The target is a bacterial protein containing a DUF1697 domain. Its binding site combines several strands with the loops and helices around them, and offers a largely polar surface with several positively charged side chains.

Target sequence: MTVFISLLQGINVGGQKRLGMEALRKIYQDLGFSLIRTYVQSGNVAFSTDEENCALLKDKIEVAITRACGFSTRVFIRTAGDLQRILNSNPFLTKRMEEASKLHISFLYQPVESSAWSRLSVPQGSQDEYAPGKMEVFLFCPNGYGKTKLSNSFFERKLGVPVTTRNWNTLEALYRMAQDVP

The starting design, a 69-residue minibinder: MKNKKEVKKYIEYLVQHSEDESIKKAAEKLSKKDLLKVRKYLKENPEEFKKYKEKADFLLSSVEFELEQ

Here is the predicted structure of the unmutated complex.
Amino acid sequence: MTVFISLLQGINVGGQKRLGMEALRKIYQDLGFSLIRTYVQSGNVAFSTDEENCALLKDKIEVAITRACGFSTRVFIRTAGDLQRILNSNPFLTKRMEEASKLHISFLYQPVESSAWSRLSVPQGSQDEYAPGKMEVFLFCPNGYGKTKLSNSFFERKLGVPVTTRNWNTLEALYRMAQDVP
Amino acid sequence: MKNKKEVKKYIEYLVQHSEDESIKKAAEKLSKKDLLKVRKYLKENPEEFKKYKEKADFLLSSVEFELEQ
């Protein structure tokens, strides 16, 4: 059995795409997943399954949500090992001692060609920085993410793939939740 | 949003249920009129959101950014 974390893009925003955490956990239960846990109210779900195919898991969950809720959302799948790698490879932490409160991580829905990274540049006048990862972008926002131009829409436009973002403290909590499996 | 009650409900929902990305996107969608109302409410009622201070501060930051654009 492998432990996965799934991140749903943009549920429970301003009364749109409403999905309670009990209902969300039931959807995952009905798919046959085990050890299902949610973190806060925003579509962060840990679960266990013998299925190893992340693309299949993503598709199954997305279809199940559409059927149960009548709306669609993008689902981003990571393993506990993926989160561990990400936690240990943030250059704004490992090479610089930046505050976690200024750090965000943007997950890519699917891989991009290495050449796609050359299309990124920080908008003029911004003090924000990014660093590419394997299937994620590390963000440093010294004035806070609320003021950044490095939004999901920015990365989606430049990289051509859907993106979902979490703050660093949430990433740490998700990893701890994934580790807390018998 | 017509009144303080609706502004309060809007803020409460976001700070209790949303990720940073969603709060930022919500602020981007607000009219200037509603941005001013949300900013005013947050600045005048900091203790109402003490339990969710981090998210409330984030929403205020996002609203202030949009007003500066």
């Amino acid at each position: 059995m492998t432990v996965f974390i799934s991140l749903l893009q943009g549920i429970n925003v301003g009364g749109q795409k409403r999905l309670g955490m009990e209902a969300l956990r039931k959807i995952y239960q009905d798919l046959g997943f085990s050890l299902i846990r949610t973190y806060v109210q925003s579509g962060n779900v840990a679960f266990s399954t013998d299925e190893e195919n992340c693309a299949l898991l993503k598709d199954k969950i997305e279809v199940a949500i559409t059927r149960a809720c009548g709306f669609s959302t993008r689902v981003f799948i990571r393993t506990a090992g993926d989160l561990q790698r990400i936690l240990n490879s943030n250059p704004f932490l490992t090479k610089r001692m930046e505050e976690a409160s200024k750090l965000h991580i943007s997950f890519l829905y699917q891989p991009v060609e290495s050449s796609a990274w050359s299309r990124l540049s920080v908008p003029q006048g911004s003090q924000d920085e990014y660093a590419p990862g394997k299937m994620e972008v590390f963000l440093f926002c010294p004035n806070g993410y609320g003021k950044t131009k490095l939004s999901n829409s920015f990365f989606e436009r430049k990289l051509g793939v859907p993106v979902t973002t979490r703050n660093w403290n949430t990433l740490e909590a998700l990893y701890r939740m994934a580790q807390d499996v018998p | 949003m017509k009144n303080k009650k609706e502004v309060k409900k809007y803020i409460e929902y976001l700070v209790q249920h949303s990720e940073d990305e969603s709060i930022k996107k919500a602020a981007e969608k607000l009219s200037k009129k509603d941005l001013l109302k949300v900013r005013k409410y947050l600045k005048e009622n900091p203790e109402e959101f003490k339990k969710y201070k981090e998210k409330a501060d984030f929403l205020l930051s996002s609203v202030e950014f949009e007003l500066e654009q």

The binder meets this site with its first helix, the following loop, and its second and fourth helices. Each mutant is made from the working design, the best one so far, and compared with it. All structures and binding outcomes here are computational estimates, and none has been measured.

Binder E21, in the second helix, hydrogen-bonds to target N152, T164 and the backbone of T165, and forms a salt bridge with target R166. Is the E21T mutant worth pursuing for binding?

Prediction: No, it is expected to bind worse. The mutant cannot be placed reliably on the target, so its contacts are unknown. Threonine is short and uncharged, and probably cannot sustain glutamate's polar network.

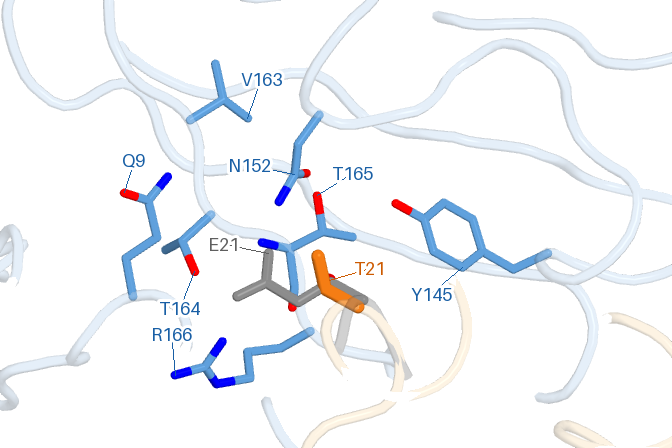
E21T laid onto the working design's pose near target N152, T164 and R166, with the old side chain gray, the new one orange and target residues blue. The close-ups each come from a single predicted structure, whose polar contacts are dashed; a bond that most other predictions lack is treated as absent in the text.

Binder E21 also rests against target T164 and T165. Does E21L, with a hydrophobic side chain there, gain or lose affinity?

Prediction: It loses affinity in the model. Again no dependable arrangement emerges. Leucine's side chain offers neither hydrogen bonds nor charge, which suggests that bulk cannot stand in for the carboxylate.

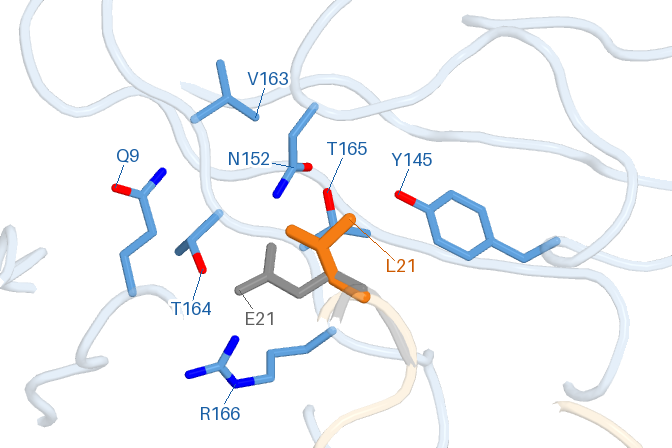
E21L superimposed on the working design's pose, beside target T164, T165 and R166.

Binder S61, in the fourth helix, only grazes target G146 and K147. What happens to binding when the binder carries S61G?

Prediction: Binding probably improves, and S61G enters the working design. Glycine makes equally faint contact. Elsewhere, binder S22 gains a hydrogen bond to the backbone of target I11 and binder K25 meets target V13, while binder E21 stops packing against target T165. A small resettling of the binder may be responsible, since the local contacts explain little.

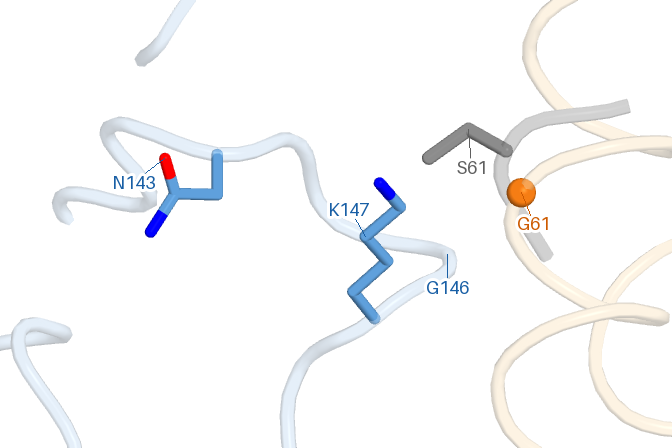
S61G with target N143, G146 and K147.

Binder E19, in the loop, hydrogen-bonds to target S42 and N44 and pairs with the charge of target R166. Suppose E19S is introduced: what happens to binding?

Prediction: It probably weakens a great deal. No trustworthy bound structure is obtained. Serine can form hydrogen bonds, but likely lacks the reach for these partners and has no charge to offer the arginine.

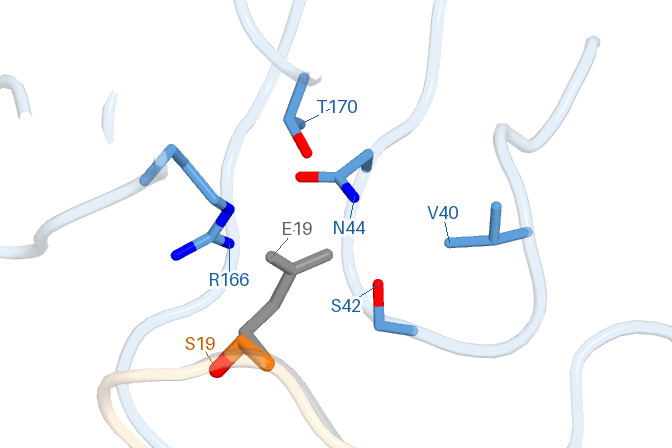
E19S laid onto the working design's pose, near target S42, N44 and R166.

Binder F58, in the fourth helix, lies against target Y145 and G146. Would one anticipate weaker binding from F58V?

Prediction: No, one would anticipate far better binding, and F58V is carried forward. Valine only brushes target G146, but binder D20 now packs against target Y145, and binder E21 against target N152. Binder Y13, E21 and S22 each lose a hydrogen bond, so the contacts give no simple explanation. Perhaps the large ring crowds target Y145, and removing it lets the second helix sit better.

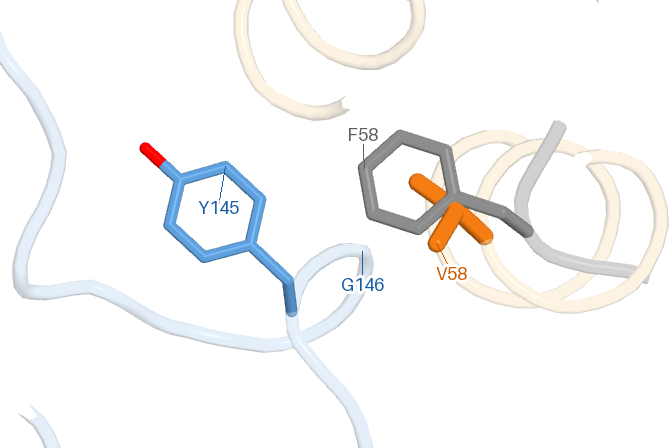
F58V beside target Y145 and G146.

Further along that helix, binder F65 leans on target K147 and K149. What is the verdict on F65L: tighter, looser or the same?

Prediction: About the same computed binding, so F65 stays. Leucine keeps contact with target K147 but not K149, and binder E64 now also packs against target K147. The loss and gain may offset each other.

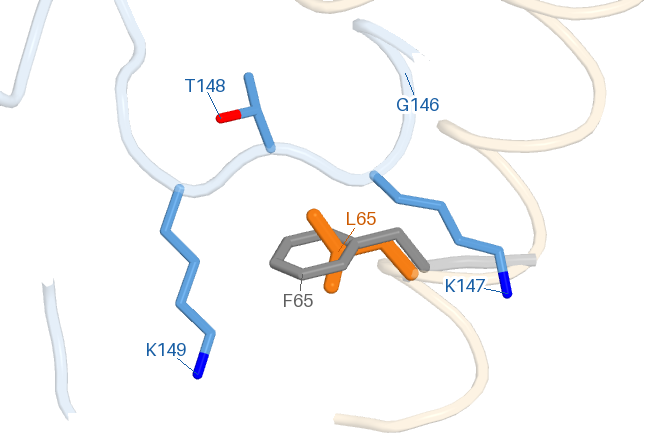
F65L with target K147 and K149.

Binder S18, in the loop, hydrogen-bonds to the backbone of target N12. Is S18E worth pursuing?

Prediction: Not for binding, which is expected to be essentially unchanged, so S18 remains. Glutamate merely skims target I11, N12 and V13. Packing is also lost between binder Y13 and target N12, and between binder E21 and target N152. The serine's hydrogen bond appears dispensable.

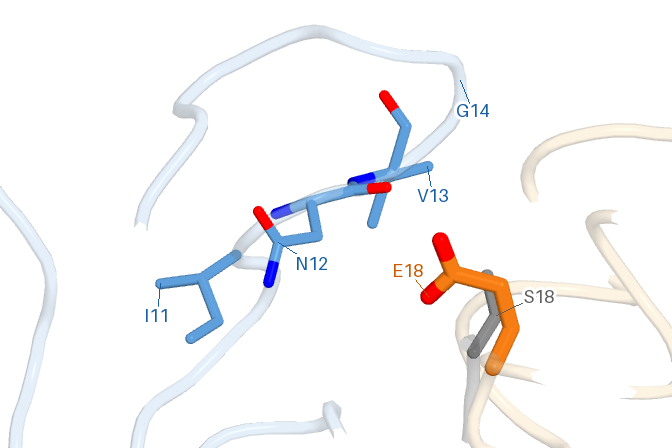
S18E alongside target I11, N12 and V13.

Return to binder E19, which engages target S42, N44 and R166. Does E19A gain or lose affinity?

Prediction: It loses a great deal of modelled affinity, and its placement on the target is uncertain. Alanine and serine both fare badly here, pointing to a need for glutamate's length, its charge, or both.

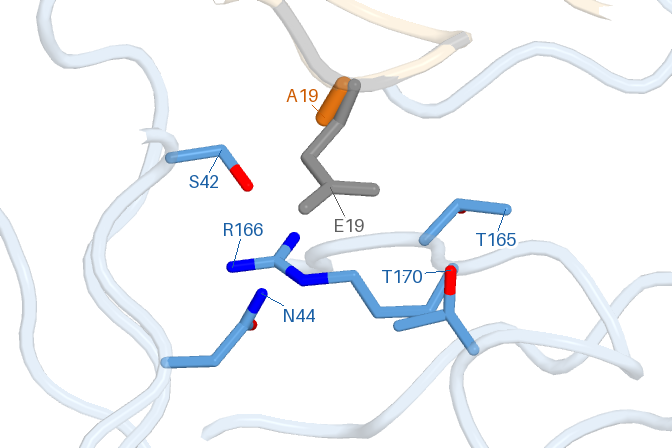
E19A superimposed on the working design's pose, near target S42, N44 and R166.

Binder H17, at the end of the first helix, rests on target Q41 and hydrogen-bonds to it. What happens to binding with H17L?

Prediction: Binding probably deteriorates sharply. Leucine lies against target N12 instead, and binder K24 loses its packing against target T148. A purely hydrophobic side chain may be poorly suited to this spot between two target amides.

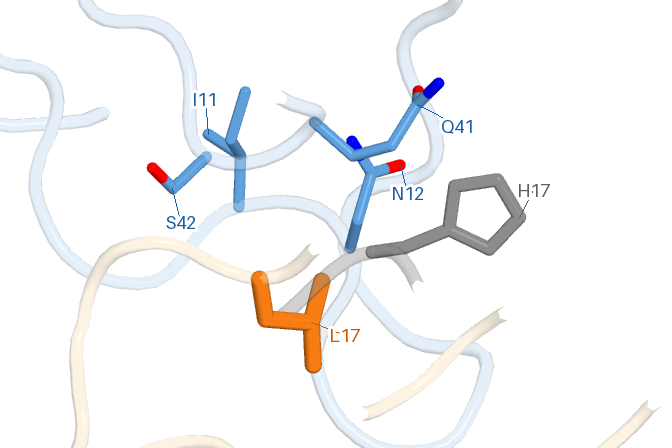
H17L among target N12, Q41 and S42.

Binder K25, in the second helix, now has only a glancing contact with target S153. Suppose K25E reverses its charge: how does binding respond?

Prediction: It likely improves, and K25E joins the working design. Glutamate packs against target V13. Binder Y13 and the backbone of binder H17 gain hydrogen bonds to target N12, although binder E21 and S22 each give up some packing. The benefit may come from a better fit along this target loop. A negative charge could also suit the site's basic residues, but the new glutamate shows no salt bridge.

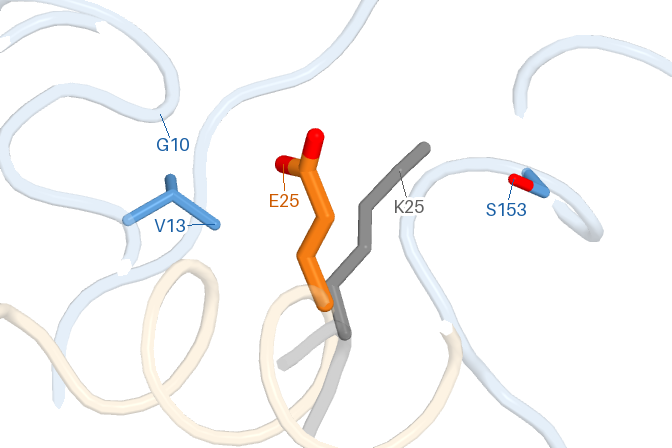
K25E with target G10, V13 and S153.

Binder G61 still scarcely reaches target G146 and K147. Would one expect G61Q to bind less well than the working design?

Prediction: No, comparable binding is anticipated, and G61 is retained. Glutamine contacts target G144, G146 and K147 and hydrogen-bonds to the backbone of target Y145 and G146. However, binder Y13 and H17 lose their hydrogen bonds to target N12. Gains on one side of the interface seem to be paid for on another.

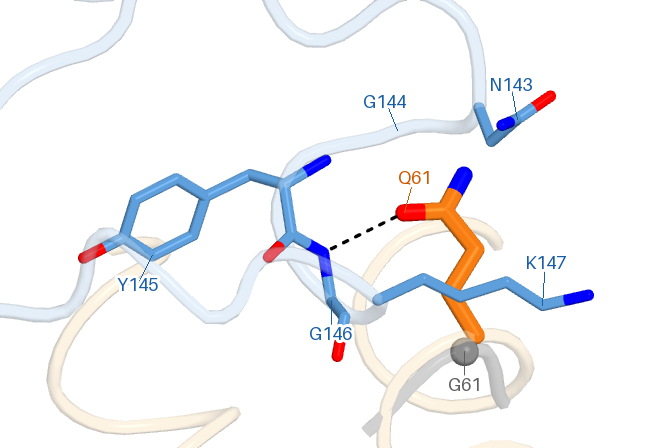
G61Q beside target G144, Y145, G146 and K147.

Binder K29, in the second helix, hydrogen-bonds to target Q16. Is binding tighter, looser or the same with K29Q?

Prediction: Looser, as computed. Glutamine hardly meets target V13 and Q16, and binder Y13 loses contact with target N12 and G14. Binder E19 and E21 gain contacts, apparently without compensating. Lysine's reach may help hold this target loop against the binder.

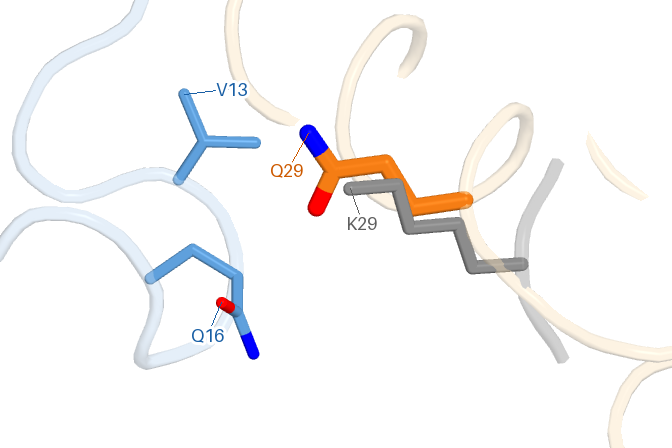
K29Q near target V13 and Q16.

Binder F65 still sits against target K147 and K149. Is F65W, with its larger ring system, worth pursuing?

Prediction: No, it is predicted to bind worse. Tryptophan touches the same lysines, so local contacts do not explain the decline. Its bulk may shift the binder: among other changes, binder Y13 leaves target R18 and binder H17 loses its backbone hydrogen bond to target N12.

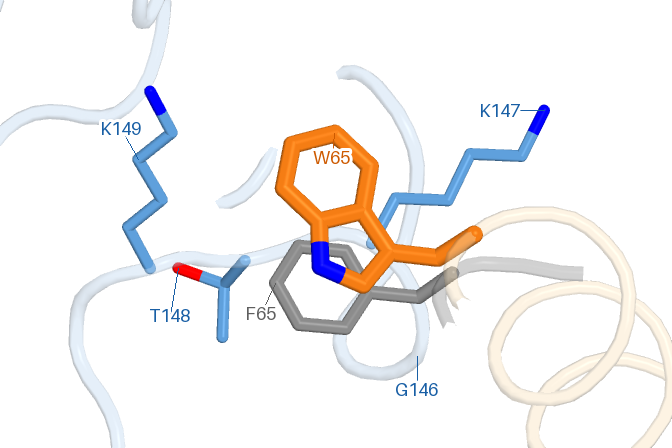
F65W with target K147, T148 and K149.

Binder H17 now packs against target N12 and Q41, with its backbone hydrogen-bonded to the former. Does H17N gain or lose affinity?

Prediction: Neither; modelled affinity is about level, and H17 stays. Asparagine makes only slight contact with target Q41 and S42, and binder E21 and S22 each lose a hydrogen bond to the target backbone. Set beside H17L, which is made on an earlier working design, this suggests that polarity matters more here than the ring itself.

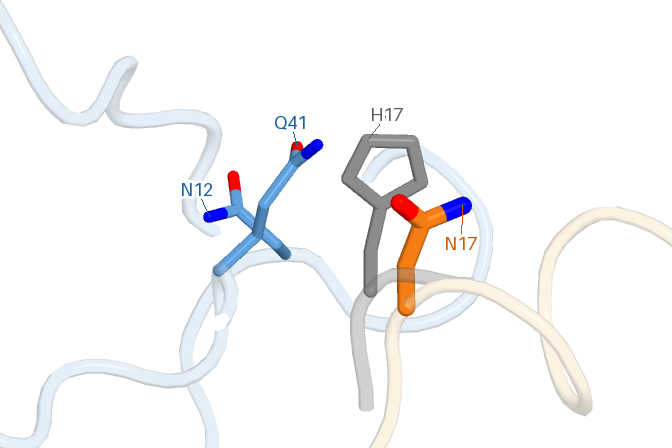
H17N near target N12 and Q41.

Binder E21 keeps its bonds to target N152, T164, T165 and R166, and now also reaches the backbone of target G10. What happens to binding with E21I?

Prediction: Binding probably deteriorates, so E21 is kept. Isoleucine settles against target Y145, N152 and T165, but the hydrogen bonds and salt bridge disappear, and binder Y13 loses contacts too. As with threonine and leucine, the missing carboxylate is the likely cause.

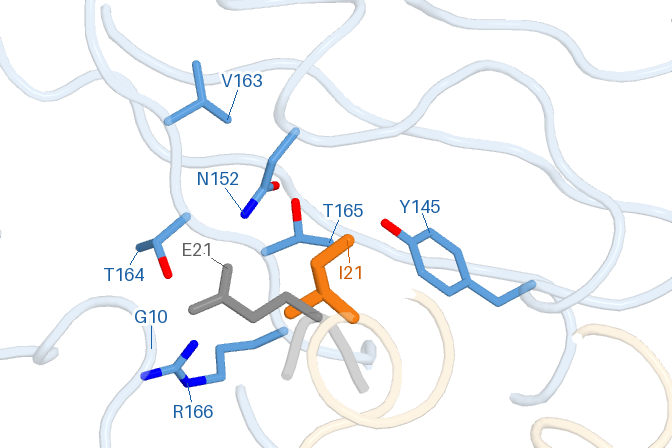
E21I among target Y145, N152, T165 and R166.

The best design overall carries K25E/F58V/S61G and is predicted to bind far better than the start.

Its sequence: MKNKKEVKKYIEYLVQHSEDESIKEAAEKLSKKDLLKVRKYLKENPEEFKKYKEKADVLLGSVEFELEQ

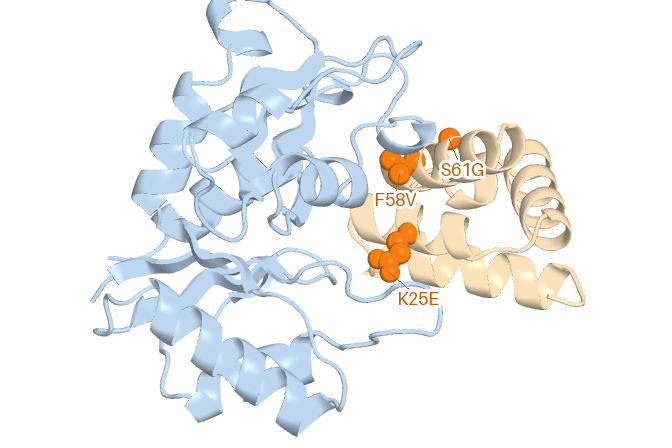
The whole final complex, with the target pale blue, the binder pale orange and the side chains that differ from the start as orange spheres.

So what does this target want from a binder? Above all, the predictions favor glutamates at binder positions 19 and 21, both paired with target R166. The first also bonds to target S42 and N44, and the second to target N152, T164 and nearby backbone. Binder Y13, D20 and K24 flank this core in the model, though no mutant tests them.

Along the target loop from N12 to Q16, the predictions favor a polar histidine or asparagine at binder position 17, glutamate over lysine at 25, and lysine over glutamine at 29. Binder position 18 accepts serine or glutamate. On the fourth helix, they favor valine over phenylalanine at 58, glycine or glutamine at 61, and phenylalanine or leucine at 65, against target K147.

The choices predicted to cost binding are short, uncharged side chains at binder position 19, threonine or hydrophobic replacements at 21, leucine at 17, and too much aromatic bulk on the fourth helix, whether phenylalanine at 58 or tryptophan at 65.